Interviewer: The target is a ketosteroid isomerase-like protein from Sphingobium boeckii: MPRLGFSCDQSILWRHSMRDAKAQEISDGILQMYRSRDAGFLAKMAADDFVFWDNVSVVEKTVDTIMTEFNQHVGQFESLDATPVRFEPLSDGFLLQYVVQGFVERDESAKDQHVCLIVRLKEGRIARIDEYCDSGG

The starting nanobody, numbered sequentially along its chain, is: EVQLVESGGGLVQAGGSLRLSCAASGSTSPSYSTRWYRQAPGKQRELVASIRYDGSTNYVDSVKGRFTISRDNAENTLYLQMNSLKPEDTAVYYCWDYVGFFPGFDYWGQGTQVTVSS

Computed backbone of the complex, before any changes:
């Protein structure tokens, strides 16, 4: 058995595995925001130049703005959860598809809404989130 | 709780002008709203105007050249300047906000009535 440690191929696979594991951890943290009803994870993980953008409003938002919006609106839901559909690591981040499952007591209705995030990471922190969804309107 | 509040509606004669405002109450956050909608009696709510962060705008054909959407980010306020008003513009006007991470949940103000008499 060789005594010299990893080959070049094994070193590359190790770095990709560590990068992918970090991306998965951040993906899980985003989903957990729905279950905990708190977007503080974004402030914890945001890079200094963090930007949130969505295809509905087309407004670029700071971490403080999007965290405030999230936290102000979670109380409208009697139940709220998020279920992952697809996670794909990318060279500079990841793609996450999931379903937001919410019931709004006021309307006595349940909604399953599909979200796709394209997340760019920089040095293990979130530099950008591009949200794509079907607004229906 | 943050609520969108529209103001500036009223009764006006055809050819007149009104300026609508939309602001979030109970918050010092930047303006959330980038769109105006309207709903006439018996009709579906329709998009009237929108403004992007870069200042670019879009309008429904029936109001082009007469209505101007603008936003004052320092005061967190969305505006709709409505000139050359027609009876067909009579409707309740709503500003609208999208809350990121919550697709399918639209946040509307209570609306402000605009009535244009001939």
């Amino acid at each position: 058995m060789p005594r010299l440690g990893f080959s070049c191929d094994q070193s590359i696979l190790w770095r990709h595995s560590m990068r992918d594991a970090k991306a998965q951890e951040i993906s899980d943290g985003i989903l957990q925001m729905y279950r905990s009803r708190d977007a503080g994870f974004l402030a914890k993980m945001a890079a200094d130049d963090f930007v949130f953008w969505d295809n509905v409003s087309v407004v670029e938002k700071t971490v403080d703005t999007i965290m405030t919006e999230f936290n102000q609106h979670v109380g409208q839901f009697e139940s709220l959860d998020a279920t992952p559909v697809r996670f794909e690591p990318l060279s500079d981040g990841f793609l996450l598809q999931y379903v937001v499952q919410g019931f709004v007591e006021r309307d006595e209705s349940a909604k399953d809404q599909h979200v796709c995030l394209i997340v760019r990471l920089k040095e293990g922190r979130i530099a950008r989130i591009d949200e794509y969804c079907d607004s229906g309107g | 709780e943050v609520q969108l509040v529209e103001s500036g509606g009223g009764l006006v004669q055809a050819g007149g002008s009104l300026r609508l405002s939309c602001a979030a109450s109970g918050s010092t956050s930047p303006s959330y709203s980038t769109r105006w909608y309207r709903q006439a009696p018996g009709k579906q709510r329709e998009l009237v105007a929108s403004i992007r962060y870069d200042g670019s705008t879009n309008y429904v054909d029936s109001v082009k050249g007469r209505f101007t959407i603008s936003r004052d980010n320092a005061e967190n306020t969305l505006y709709l300047q409505m000139n050359s008003l027609k009876p067909e513009d009579t409707a309740v006007y709503y500003c609208w906000d999208y809350v990121g991470f919550f697709p399918g949940f639209d946040y509307w103000g209570q609306g402000t009535q605009v009535t244009v008499s001939s």

Designer: All structures and binding outcomes here are computational predictions, and none has been measured.

Interviewer: What happens with Arg35→His in the binder's CDR1, together with Gly100→Gln and Gly104→Ala in CDR3?

Designer: That mutant is a poorer predicted binder. The original residues only brush the target: Arg35 near Val56, Gly100 near Phe52 and Glu131, and Gly104 near Gln113. Replacing the glycines could crowd the loop, but the mutant has no reliable pose, and no single mutation can be blamed.

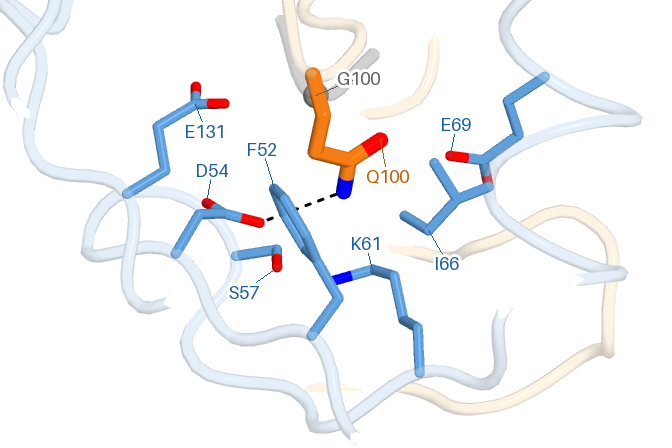
Gly100→Gln near target Phe52, Asp54, Lys61 and Glu131, with the old side chain gray, the new one orange and target residues blue. Dashes in these pictures mark polar contacts in a single prediction; some don't hold up in repeat predictions, and the text doesn't count them.

Interviewer: What about Arg35→Ile alone?

Designer: Predicted binding is essentially unchanged. Isoleucine gives up arginine's glancing contacts with target Val56 and Gly137, which suggests that they contribute little in this design. The parent sequence stays.

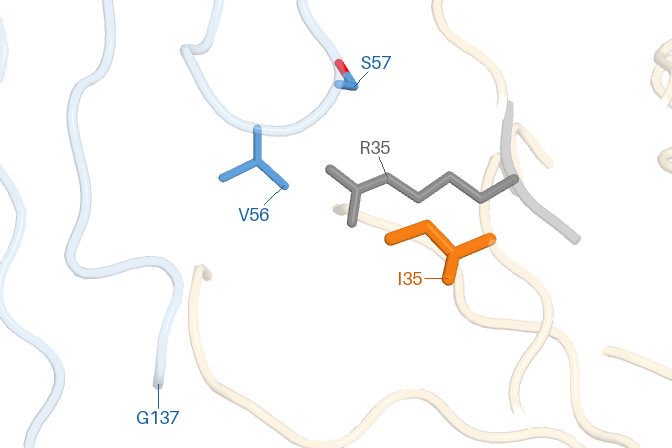
Arg35→Ile with target Val56, Ser57 and Gly137.

Interviewer: And Tyr98→Asp, Gly100→Leu and Phe101→Gln, all in CDR3?

Designer: The combination is computed to be unfavorable. In the parent sequence, Tyr98 hydrogen-bonds to target Glu131, Gly100 makes only light contact, and Phe101 nestles among target Met33, Tyr34, Leu42, Phe52, Ile66 and Phe70. Exchanging both rings for polar groups plausibly costs hydrophobic packing, though the mutant yields no dependable pose to check.

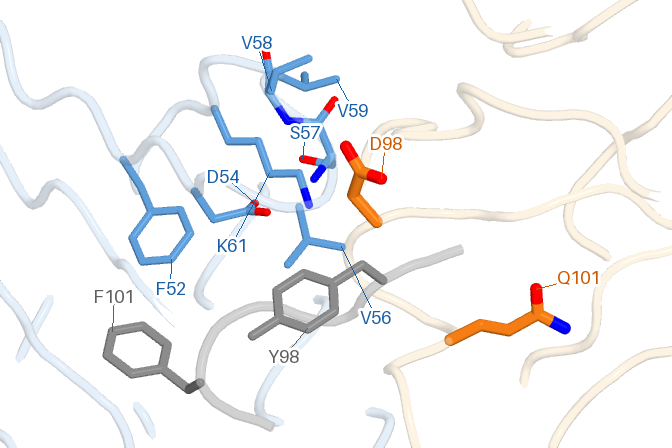
Phe101→Gln and Tyr98→Asp laid onto the parent pose, with target Phe52, Asp54, Val56 and Lys61.

Interviewer: How does Phe102→Tyr fare?

Designer: It gives a predicted loss. This CDR3 ring rests against target Tyr34, Phe70, Val74, Phe77 and Leu80. The mutant's placement is uncertain, but such a greasy pocket may have neither room nor a good partner for the added hydroxyl.

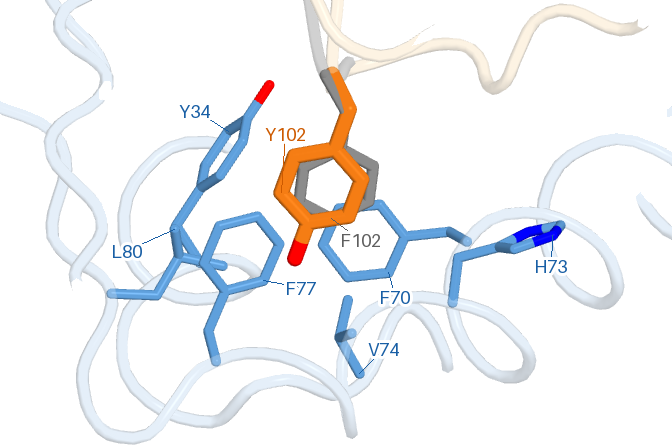
Phe102→Tyr among target Tyr34, Phe70, Val74, Phe77 and Leu80.

Interviewer: What does Gly104→Ala do by itself?

Designer: The prediction hardly moves. Alanine turns a faint touch on target Gln113 into packing, and the binder's Phe105 gains contact with Lys111. A methyl group seems tolerated here, but it brings no clear benefit and is not kept.

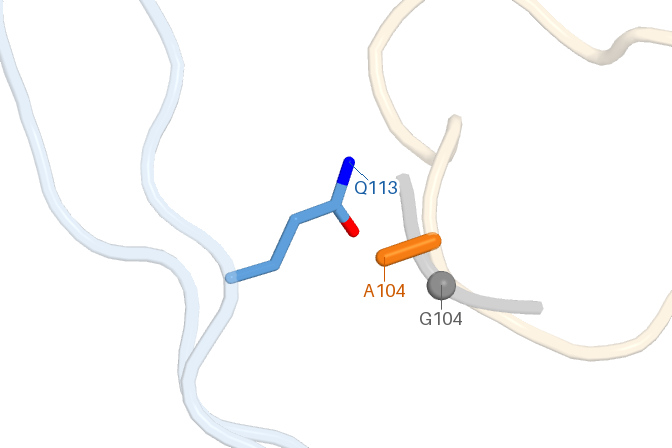
Gly104→Ala beside target Gln113.

Interviewer: And Tyr98→Asp by itself?

Designer: That is a poorer predicted binder, with no well-defined pose. Tyrosine lies against target Asp54, Val56 and Cys133 while hydrogen-bonding to Glu131. Aspartate is much shorter and would bring a negative charge toward two acidic residues, so lost packing and repulsion are both likely.

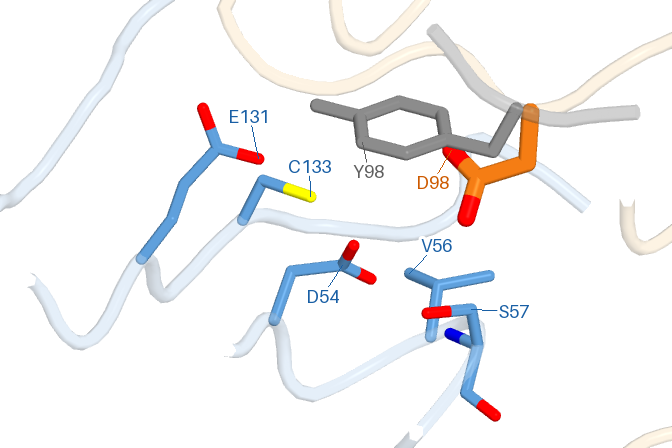
Tyr98→Asp with target Asp54, Val56, Glu131 and Cys133.

Interviewer: What comes of Ser27→Arg and Ser33→Ala in CDR1, with Gly100→Ser?

Designer: A large predicted gain, and this mutant becomes the parent sequence. Ser27 only grazed target Gln72, whereas Arg27 forms a salt bridge with Glu69. Ser100 goes beyond glycine's light contacts, packing against Phe52 and hydrogen-bonding to Asp54 and Lys61. Position 33 has no consistent contact either way.

Elsewhere, the binder's Tyr37 meets target Gly137, and Phe105 gains a backbone hydrogen bond to His73 and packing with Lys111. The new polar pairings look well matched, but the credit cannot be divided among the mutations.

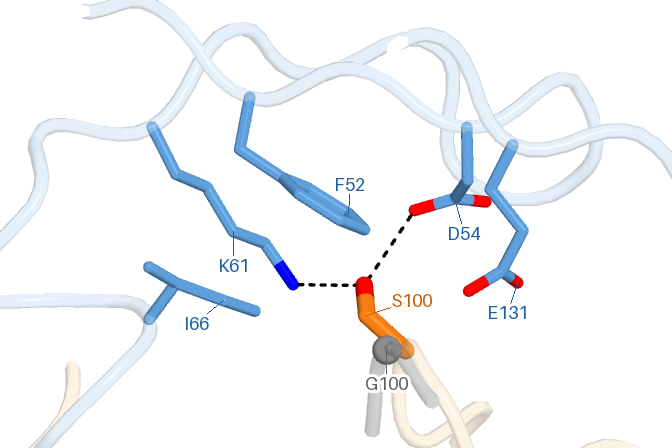
Gly100→Ser with target Phe52, Asp54, Lys61, Ile66 and Glu131.

Interviewer: From there, what about Pro103→Ser in CDR3?

Designer: It is computed to be strongly unfavorable. Proline sits against target Val115 and Cys133, and its ring restricts the backbone right after Phe101 and Phe102. Serine may sacrifice both the nonpolar contact and the loop's shape, although no trustworthy pose emerges to show this.

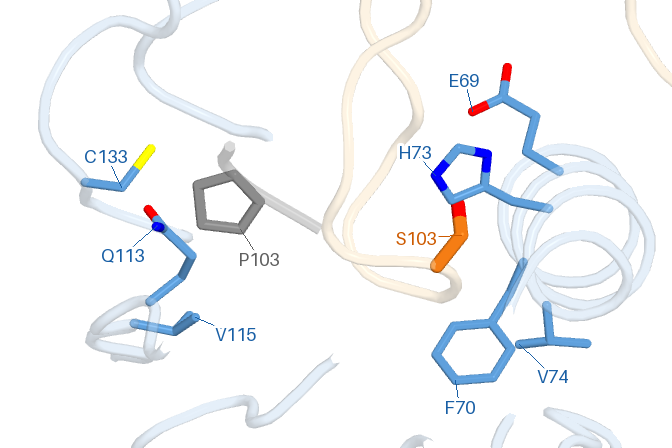
Pro103→Ser laid onto the parent pose, with target Gln113, Val115 and Cys133.

Interviewer: How about Gly26→Gln in CDR1, with Phe102→Asn and Gly104→Pro?

Designer: Together they produce a predicted loss. Gln26 lacks glycine's backbone hydrogen bond to target Gln72. Asn102 gives up phenylalanine's hydrophobic pocket and merely skims target Val100. Pro104 packs against Val100, Lys111 and Gln113, but loses the backbone hydrogen bond to Lys111. The binder's Pro103 also moves from Val115 and Cys133 to Phe77. The loop appears to reseat itself less well, though no one mutation is isolated.

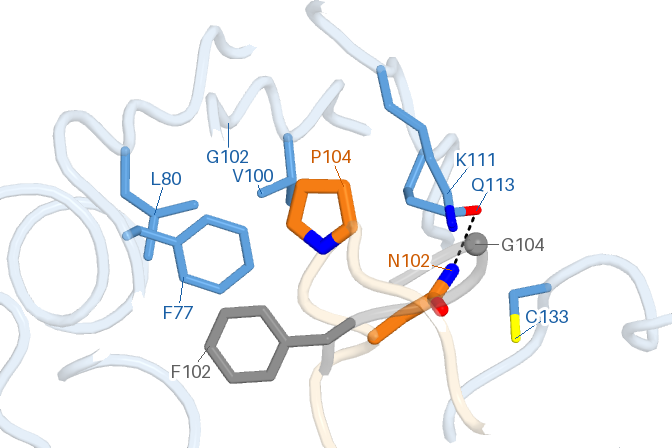
Phe102→Asn and Gly104→Pro with target Phe77, Leu80, Val100, Lys111 and Gln113.

Interviewer: What does Arg35→Gln do?

Designer: It makes a poorer predicted binder. Arginine lightly touches target Val56, Ser135 and Gly136, and glutamine retains only the touch on Val56. The binder's Tyr37 also loses Gly137, and Ser100 loses its hydrogen bond to Asp54. Since isoleucine was tolerated in the starting design, the cost may be indirect and specific to this parent sequence.

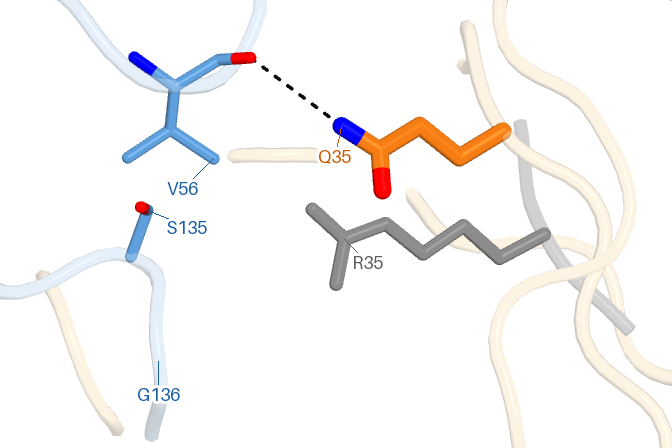
Arg35→Gln with target Val56, Ser135 and Gly136.

Interviewer: And Arg35→Asn combined with Tyr98→His and Tyr107→Asp in CDR3?

Designer: That set is computed to be unfavorable. Asn35 has no lasting target contact. His98 preserves the hydrogen bond to Glu131 but no longer reaches Cys133. Tyr107 both packed against target His73 and hydrogen-bonded to it, while aspartate scarcely meets it. The Ser100 bond to target Asp54 goes too. The shorter side chains may leave the interface underfilled, but their shares are unknown.

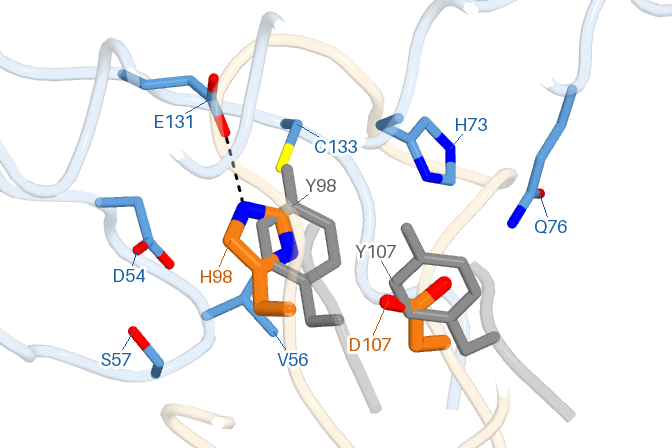
Tyr98→His and Tyr107→Asp with target Asp54, Val56, His73, Glu131 and Cys133.

Interviewer: What is the outcome of Gly104→Gln?

Designer: A predicted loss. Glutamine hydrogen-bonds to the backbone of target Asp134, replacing glycine's backbone bond to Lys111. Some contacts appear elsewhere, but the binder's Ser100 loses its bond to Asp54, and Phe105 loses its bond to His73. Given that alanine was neutral earlier, I infer that a longer side chain disturbs how the loop sits.

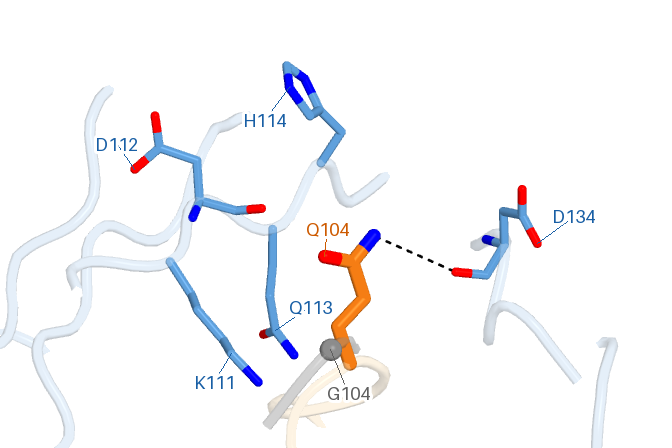
Gly104→Gln with target Lys111, Gln113 and Asp134.

Interviewer: And Phe102→Leu?

Designer: This mutant is a poorer predicted binder. Leucine keeps most of the pocket contacts but misses target Val74. Despite some new contacts elsewhere, hydrogen bonds disappear from the binder's Ser100 to Asp54, and from Phe105 and Tyr107 to His73. With tyrosine also unfavorable, the pocket seems to select for phenylalanine's shape as well as its hydrophobicity.

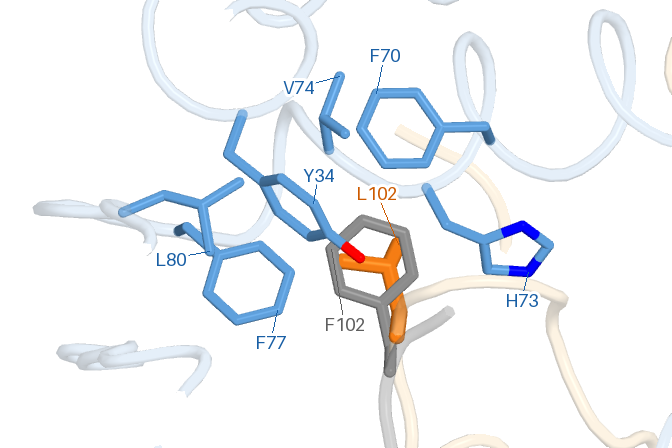
Phe102→Leu among target Tyr34, Phe70, His73, Val74, Phe77 and Leu80.

Interviewer: What happens with Arg35→Lys?

Designer: The predicted loss is large, and the mutant has no convincing pose. Lysine keeps the positive charge, so charge alone seems insufficient here. Arginine's slight contacts with target Val56, Ser135 and Gly136 do not explain the size of the effect.

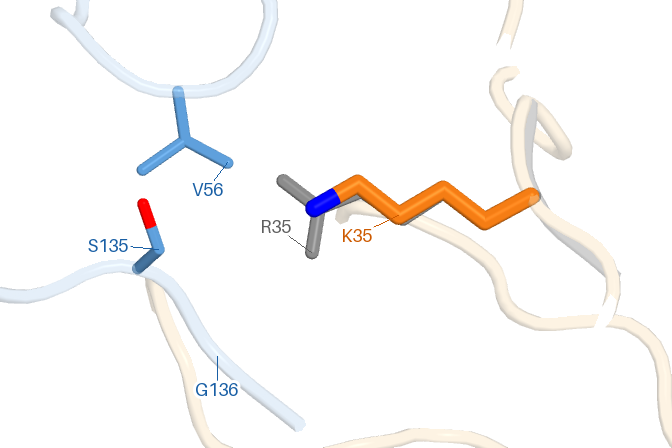
Arg35→Lys laid onto the parent pose, with target Val56, Ser135 and Gly136.

Interviewer: What about Thr34→Gln in the binder's CDR1?

Designer: It is computed to be favorable and joins the parent sequence. Neither residue makes consistent contact with the target, but the pose shifts. The binder's Thr28 gains a hydrogen bond to Gln72, and Tyr32 packs against Ser57 and hydrogen-bonds to Glu69. Meanwhile Tyr37 loses contact with target Gly137, Ser100 with Phe52, and Phe101 with Met33. The benefit is presumably indirect, perhaps through the positioning of CDR1.

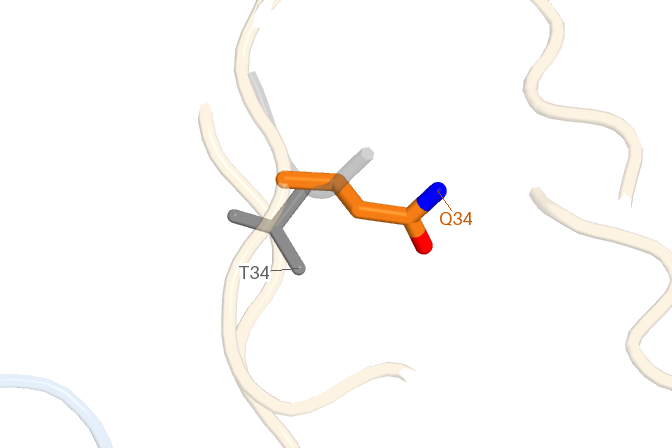
Thr34→Gln with the old binder laid onto the new pose and no target residue close enough to draw.

Interviewer: And Trp96→Ser, at the base of CDR3?

Designer: That is a far better predicted binder, so it is carried forward. Tryptophan lay against target Ser135 and Gly136, whereas serine has no persistent contact. The pose shifts again: the binder's Val2 packs against Gln72, Gly26 regains its backbone hydrogen bond to Gln72, and Arg27 regains its salt bridge with Glu69. Tyr32 gives up its newly gained interactions, and Ser29 leaves Glu69. Removing the bulky ring may let the nanobody settle more comfortably, though that is an inference.

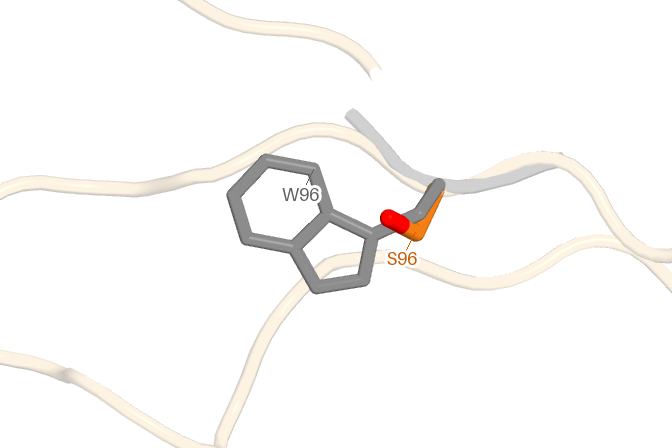
Trp96→Ser with the old binder laid onto the new pose and no target residue close enough to draw.

Interviewer: Which design is best overall?

Designer: The one carrying Ser27→Arg, Ser33→Ala, Thr34→Gln, Trp96→Ser and Gly100→Ser. It is a far better predicted binder than the start, with a confidently modelled interface. Its sequence is: EVQLVESGGGLVQAGGSLRLSCAASGRTSPSYAQRWYRQAPGKQRELVASIRYDGSTNYVDSVKGRFTISRDNAENTLYLQMNSLKPEDTAVYYCSDYVSFFPGFDYWGQGTQVTVSS

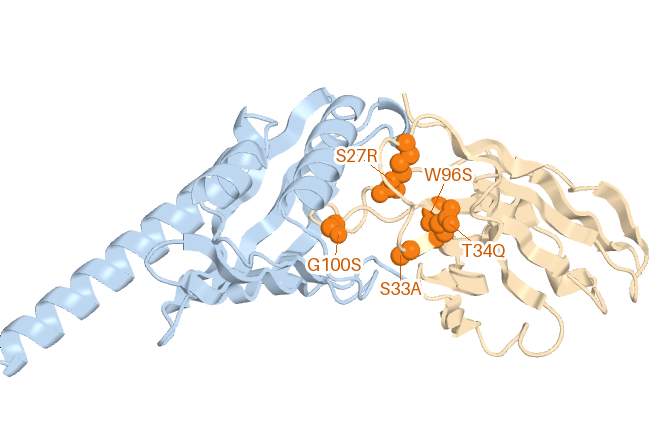
The final complex, with the target pale blue, the binder pale orange and side chains that differ from the start as orange spheres.

Interviewer: What does this target want from a binder?

Designer: The predictions favor a hydrophobic CDR3 tip. Phe101 sits among target Met33, Leu42, Phe52 and Ile66, with backbone hydrogen bonds to Tyr34 and Glu131. Phe102 fills the adjoining pocket around Phe70, Val74, Phe77 and Leu80, and Pro103 covers Val115 and Cys133. The binder's Phe105 and Tyr107 extend the interface around target His73 and Gln76.

Around that core they favor matched polar groups: Tyr98 for target Glu131, a small hydroxyl at position 100 for Asp54 and Lys61, and Arg27 for Glu69, although the last two were only introduced together. They also favor a small residue at binder position 104, serine at 96 and glutamine at 34, the latter two apparently acting through the pose. Arginine is the safest choice at 35, where it finally hydrogen-bonds to target Ser135.

They argue against an acid at binder position 98, tyrosine or leucine at 102, serine at 103, glutamine at 104, and lysine or glutamine at 35.